The target is ribonuclease P protein component 4 from Parvarchaeum (possibly a single domain of it), a subunit of the enzyme that trims precursor tRNA.

Target sequence: MVSTKNYKAFKRDFDSLLKLARNEKSMADRYTYLAYHMIKSKKVRLSREEKFLICKNCNKLLIPGKNCRVRLSEGFLTYKCLNCGNVKKVKYDKRI

The site is mostly helical and mixes charged and hydrophobic side chains. The binder is an antibody Fv with a heavy chain (HC) and a light chain (LC).

Starting design: VH: EVQLQESGPSLVKPSQTLSLTCSVTGDSITNDQWSWIRKFPGNKLEYMGYINDGGSTYYHPSLKSRISITRDTSKNQHYLQLSSVTTEDTATYYCANDYDDYWGEGTLVTVSA VL: DIVLTQSPATLSVTPGDSVSLSCRASQSVNGLLHWYQQKSHESPRLLIKYVVLRASGIPSRFSGSGSGTDFTLSINSVETEDFGMYFCQQDVSSPYTFGGGTKLEIK

Numbering is sequential along each chain, and residues without an HC or LC label belong to the target. Initially the HC meets N6, K8, A9 and R12, while the LC covers D13, S16 and a stretch from R30 to K42. All structures and outcomes here are computed predictions, with nothing measured in the lab. Each mutant is compared with the template, the best design up to that point.

## Mutant 1: HC Q33E/Y99D

HC Q33 grazes T4 and N6, while HC Y99, in CDR-H3, packs against K8, A9 and R12 and has a backbone hydrogen bond with R12. Making both acidic gives a mutant that underperforms badly in silico. No reliable pose emerges. Lost aromatic packing could be responsible, as could the added charge.

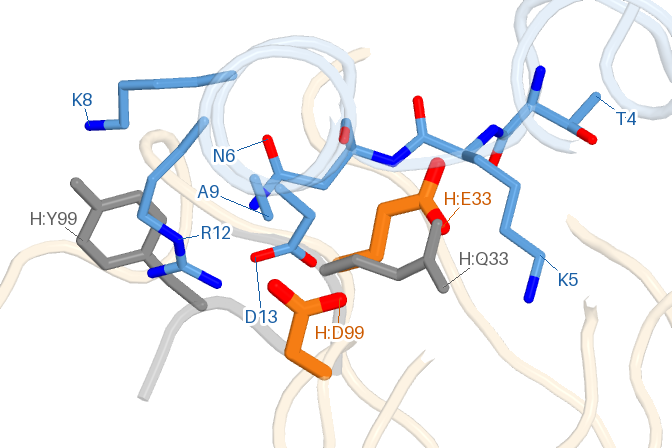
HC Q33E/Y99D overlaid on the template pose near N6, K8, A9 and R12, with old side chains gray, new ones orange and target residues blue. These views use one predicted model apiece and draw its polar contacts as dashes; the text follows the consensus of the predictions, so the two can differ.

## Mutant 2: LC D91N

LC D91, in CDR-L3, forms a salt bridge with K42. With asparagine there, the design is expected to be a much weaker binder, and its placement is uncertain. The amide keeps the shape but drops the charge, so the ion pair probably matters.

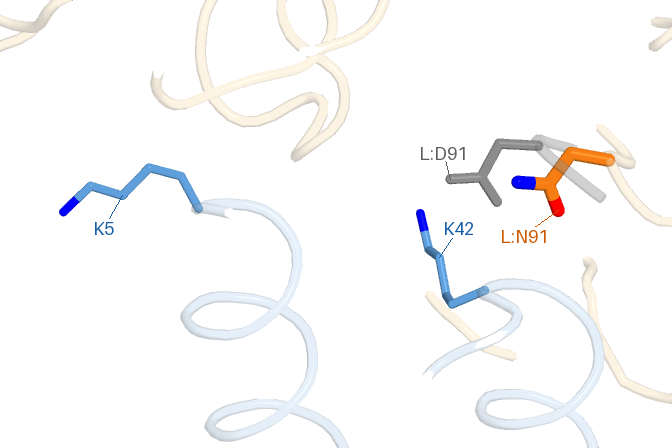
LC D91N with target K5 and K42.

## Mutant 3: HC N31T/Y99I

HC N31, in CDR-H1, only brushes N6, and HC Y99 lies against K8, A9 and R12. The mutant outperforms the template in silico and replaces it. HC T31 lightly touches K5, HC I99 packs on N6 and F10, and HC D53 now reaches S3. A compact hydrophobic side chain plausibly suits the F10 ring, though the two changes cannot be credited separately.

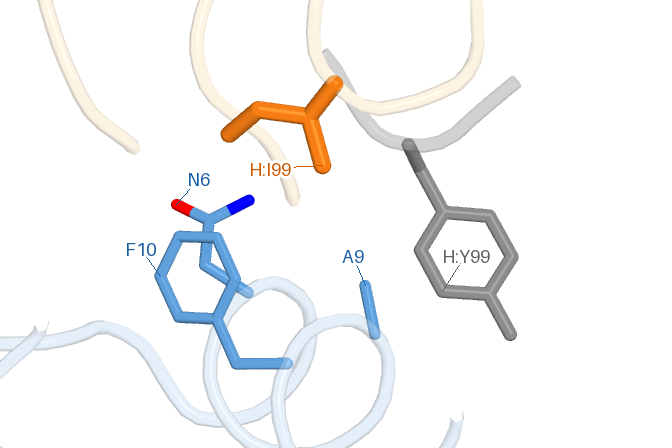
HC Y99I beside N6, A9 and F10, with the old binder overlaid on the new pose.

## Mutant 4: HC D27N with LC N30A

In this template HC D27 pairs with the charge of K5, and LC N30 rests against H37. A far weaker binder is expected from changing both. With no dependable pose, the lost charge and the trimmed side chain are equally suspect.

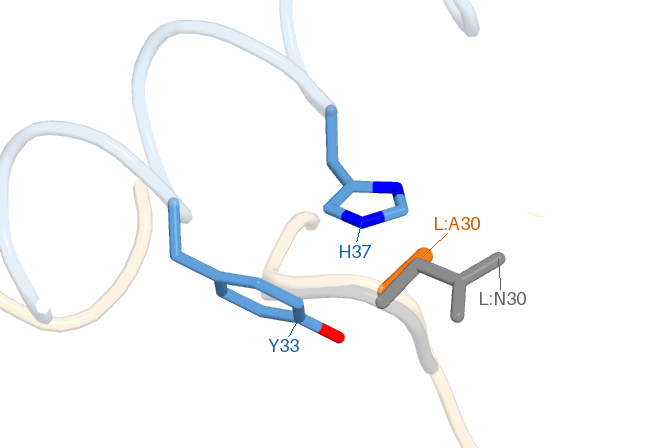
LC N30A overlaid on the template pose near Y33 and H37.

## Mutant 5: HC D27Q/I99L

These changes affect the HC D27 salt bridge to K5 and the packing of HC I99 on N6 and F10. In silico the pair underperforms by a wide margin, without settling into a clear pose. Neutralizing HC D27 is again a possible cause, but leucine's different branching may also fit poorly.

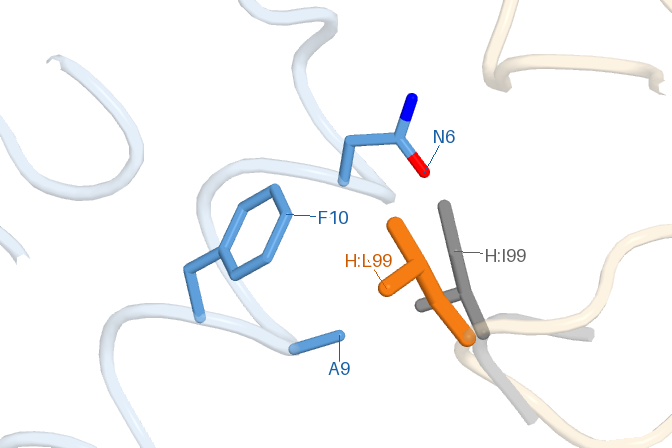
HC I99L with N6, A9 and F10.

## Mutant 6: LC N30H/G31Y

In CDR-L1, LC N30 contacts H37 and LC G31 sits at the edge of L34. Putting rings at both positions is expected to make a much weaker binder. The complex cannot be placed confidently, perhaps because the loop lacks room against this helix.

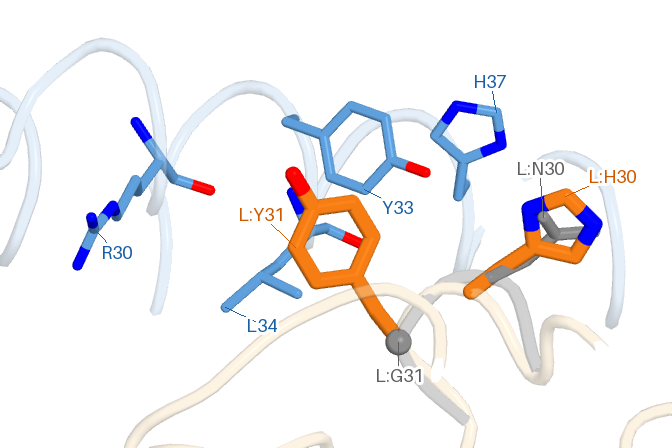
LC N30H/G31Y overlaid on the template pose near R30, Y33, L34 and H37.

## Mutant 7: LC L32H/L53H

LC L32 packs against S41, and LC L53, in CDR-H2's light-chain counterpart CDR-L2, lies across D13, S16 and L17. The double histidine mutant strongly underperforms in silico and yields no trustworthy pose. Flat, polar rings may be poor substitutes for aliphatic packing at either position or both.

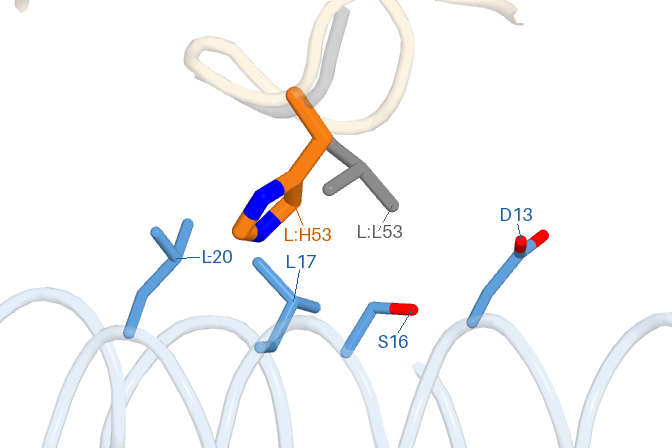
LC L53H overlaid on the template pose near D13, S16, L17 and L20.

## Mutant 8: LC Y50W/D91N

LC Y50 touches D13, L17 and M38, while LC D91 pairs with K42. The expected result is a far weaker binder, with no clear docking arrangement. LC D91N was already damaging in the starting design, so this says little about tryptophan.

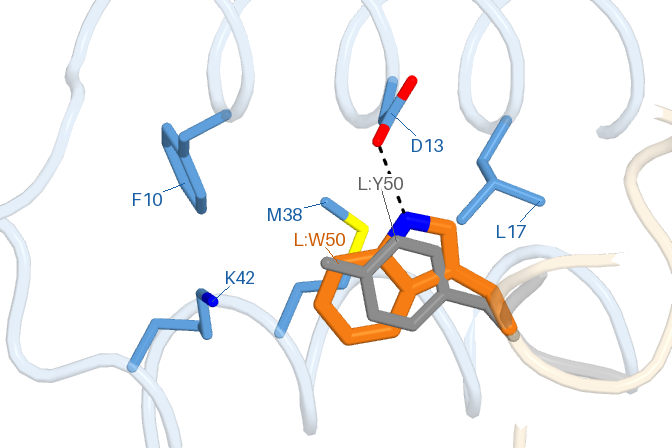
LC Y50W with F10, D13, L17, M38 and K42.

## Mutant 9: LC Y50W

Here the ring that contacts D13, L17 and M38 is enlarged on its own. The mutant underperforms severely in silico, and its pose is unresolved. Tyrosine bridges separate helical stretches of the target, where an indole may be too bulky or the hydroxyl may be missed.

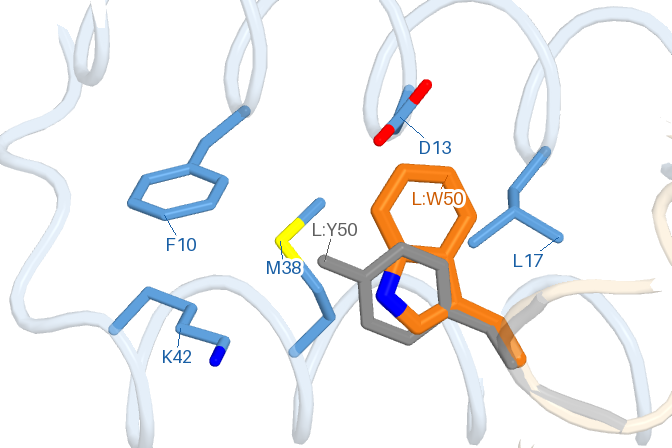
LC Y50W overlaid on the template pose among F10, D13, L17, M38 and K42.

## Mutant 10: HC I99D

HC I99 packs on N6 and F10. Aspartate in its place is expected to give a much weaker binder. No convincing pose is found, consistent with the cost of putting a charge against a hydrophobic ring.

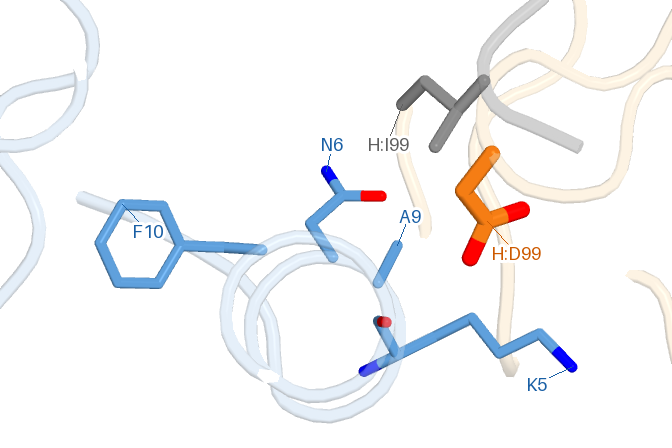
HC I99D with K5, N6, A9 and F10.

## Mutant 11: HC D32A with LC D91S

HC D32 packs and forms a salt bridge with K5, and hydrogen-bonds to N6. LC D91 pairs with K42. Without these two acids, the design greatly underperforms in silico. HC A32 and LC S91 only skim their respective lysines, and HC I99 loses F10. The missing salt bridges are the likely cause, in unknown proportions.

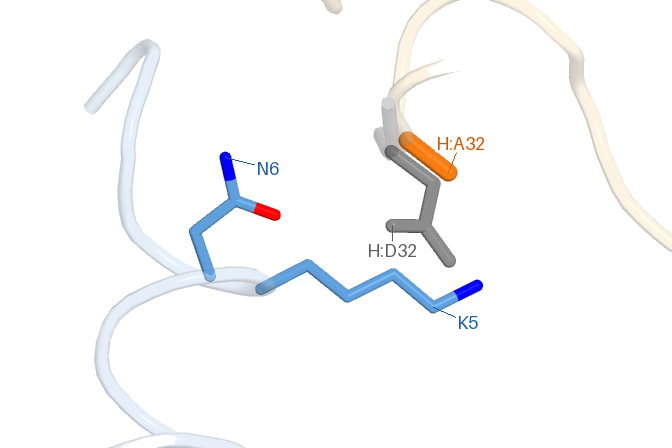
HC D32A with K5 and N6.

## Mutant 12: LC L32N/D91S

LC L32 and LC D91 engage the neighbors S41 and K42. With small polar residues at both, a far weaker binder is expected. The pose is uncertain, and losing the charge opposite K42 could be enough to explain the result.

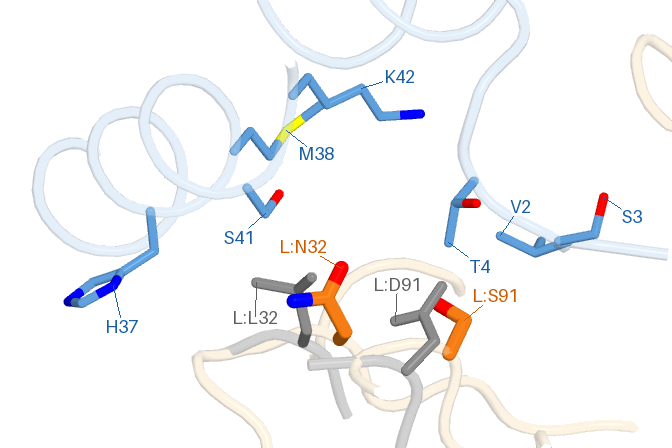
LC L32N/D91S with target residues including H37, M38, S41 and K42.

## Mutant 13: HC D100L with LC D91E

HC D100 makes only glancing contact with K5 and A9, while LC D91 holds the K42 salt bridge. This combination underperforms in silico. LC E91 keeps the bridge, and HC L100 finds no stable partner. LC N30 gains a hydrogen bond to Y33, and LC S67 packs on R30. The retained charge may explain why the decline is milder than with neutral residues at LC position 91, but the contacts leave the decline itself unexplained.

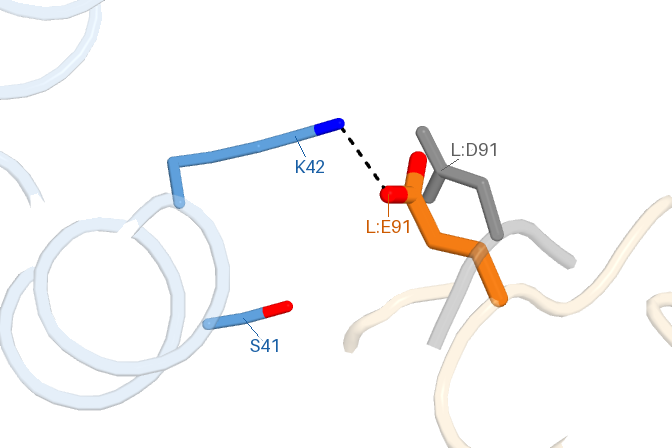
LC D91E with S41 and K42.

## Mutant 14: HC Q33S

HC Q33 has just a faint contact with N6. Shortening it to serine is expected to produce a weaker binder. HC S33 still grazes N6, but its neighbors shift. HC D32 loses its K5 packing and N6 hydrogen bond, HC I99 trades F10 for K5, and HC D53 gains hydrogen bonds to S3. Glutamine may therefore help position the surrounding loops.

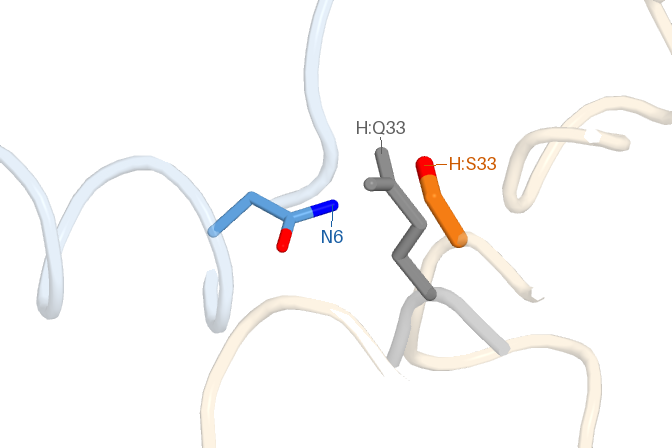
HC Q33S with N6.

## Mutant 15: LC V51F

LC V51, in CDR-L2, packs against L34. With phenylalanine, the design underperforms heavily in silico. The ring reaches both Y31 and L34, HC D100 pairs with K5, and LC N30 packs on and hydrogen-bonds to Y33. However, LC V52 loses L34, LC L32 loses S41 and HC D32 loses its bond to N6. The rigid ring appears to displace its neighbors, at a cost the new contacts do not repay.

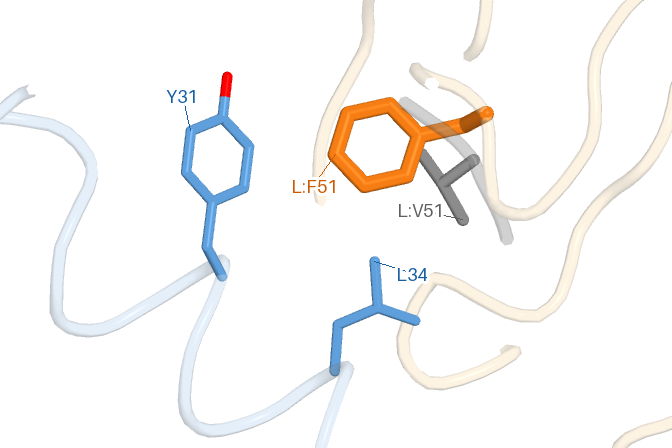
LC V51F with Y31 and L34.

## Mutant 16: HC Q33Y with LC K49Y

HC Q33 lies at the fringe of N6, and the framework residue LC K49 packs and forms a salt bridge with D13. Tyrosine at both is expected to make a far weaker binder. No firm pose results, and either the lost ion pair or the added HC bulk could be responsible.

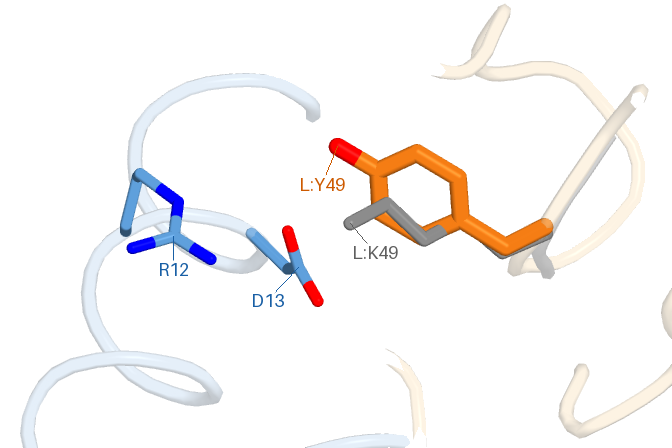
LC K49Y overlaid on the template pose near R12 and D13.

## Mutant 17: HC D27W/Q33L

HC D27 is salt-bridged to K5, and HC Q33 brushes N6. Their hydrophobic replacements underperform sharply in silico, leaving the pose undetermined. Neither can balance the charge of K5, and leucine lacks glutamine's hydrogen-bonding ability, but their effects cannot be separated.

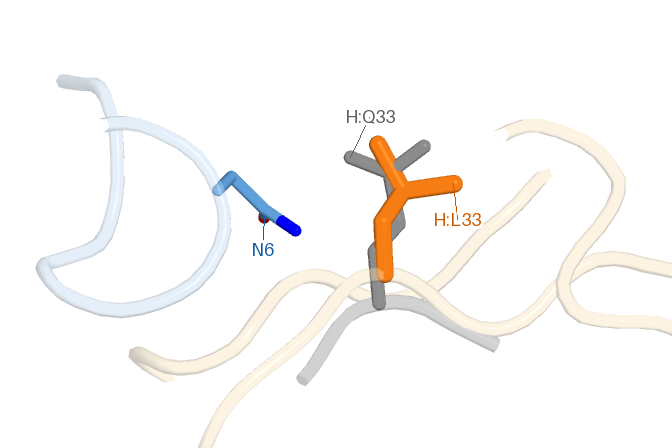
HC Q33L overlaid on the template pose near N6.

## Mutant 18: LC V51Q

This change replaces the valine resting on L34 with a longer, polar side chain. The mutant is expected to be a stronger binder and becomes the template. LC Q51 keeps the L34 contact and adds a hydrogen bond to R30, while LC L32 moves from S41 onto L34, H37 and M38. Unlike phenylalanine, glutamine is slim and flexible, which probably lets it reach a polar partner without crowding.

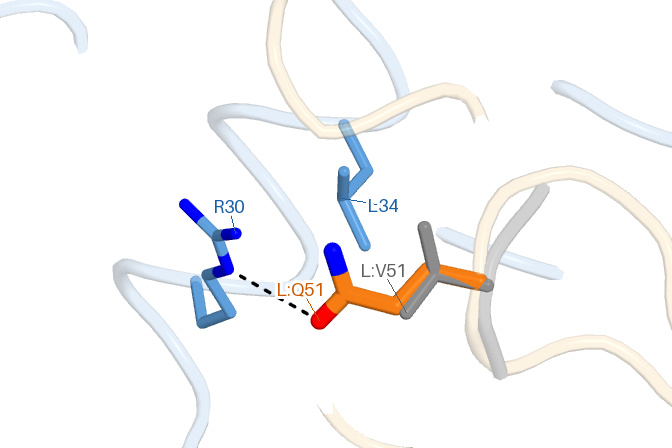
LC V51Q with R30 and L34.

## What the target favors

The best design carries HC N31T/Y99I and LC V51Q. It far outperforms the starting design in silico, although its predicted interface is only moderately confident.

Final design: VH: EVQLQESGPSLVKPSQTLSLTCSVTGDSITTDQWSWIRKFPGNKLEYMGYINDGGSTYYHPSLKSRISITRDTSKNQHYLQLSSVTTEDTATYYCANDIDDYWGEGTLVTVSA VL: DIVLTQSPATLSVTPGDSVSLSCRASQSVNGLLHWYQQKSHESPRLLIKYQVLRASGIPSRFSGSGSGTDFTLSINSVETEDFGMYFCQQDVSSPYTFGGGTKLEIK

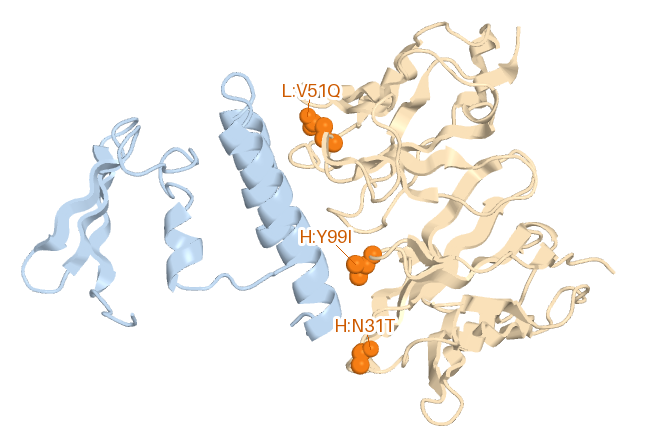
The final complex, with the target pale blue, the binder pale orange and side chains that differ from the start as orange spheres.

The predictions favor complementary charges: LC D91 opposite K42, HC D27 and HC D32 opposite K5, and LC K49 opposite D13. The evidence is most direct for LC D91, since the others were changed only in combinations.

They also favor moderately sized packing residues, with HC I99 on N6 and F10, LC Y50 on L17 and M38, LC L32 and LC V52 around L34, and LC L53 on S16 and L17. At LC position 51, a flexible amide that spans L34 and reaches R30 does best among the residues tried.

The changes to avoid, by these predictions, are neutralizing the acids that face lysines, placing an acid against F10 and introducing larger rings at LC positions 50 and 51. HC Q33 is also best kept, despite how little of the target it touches.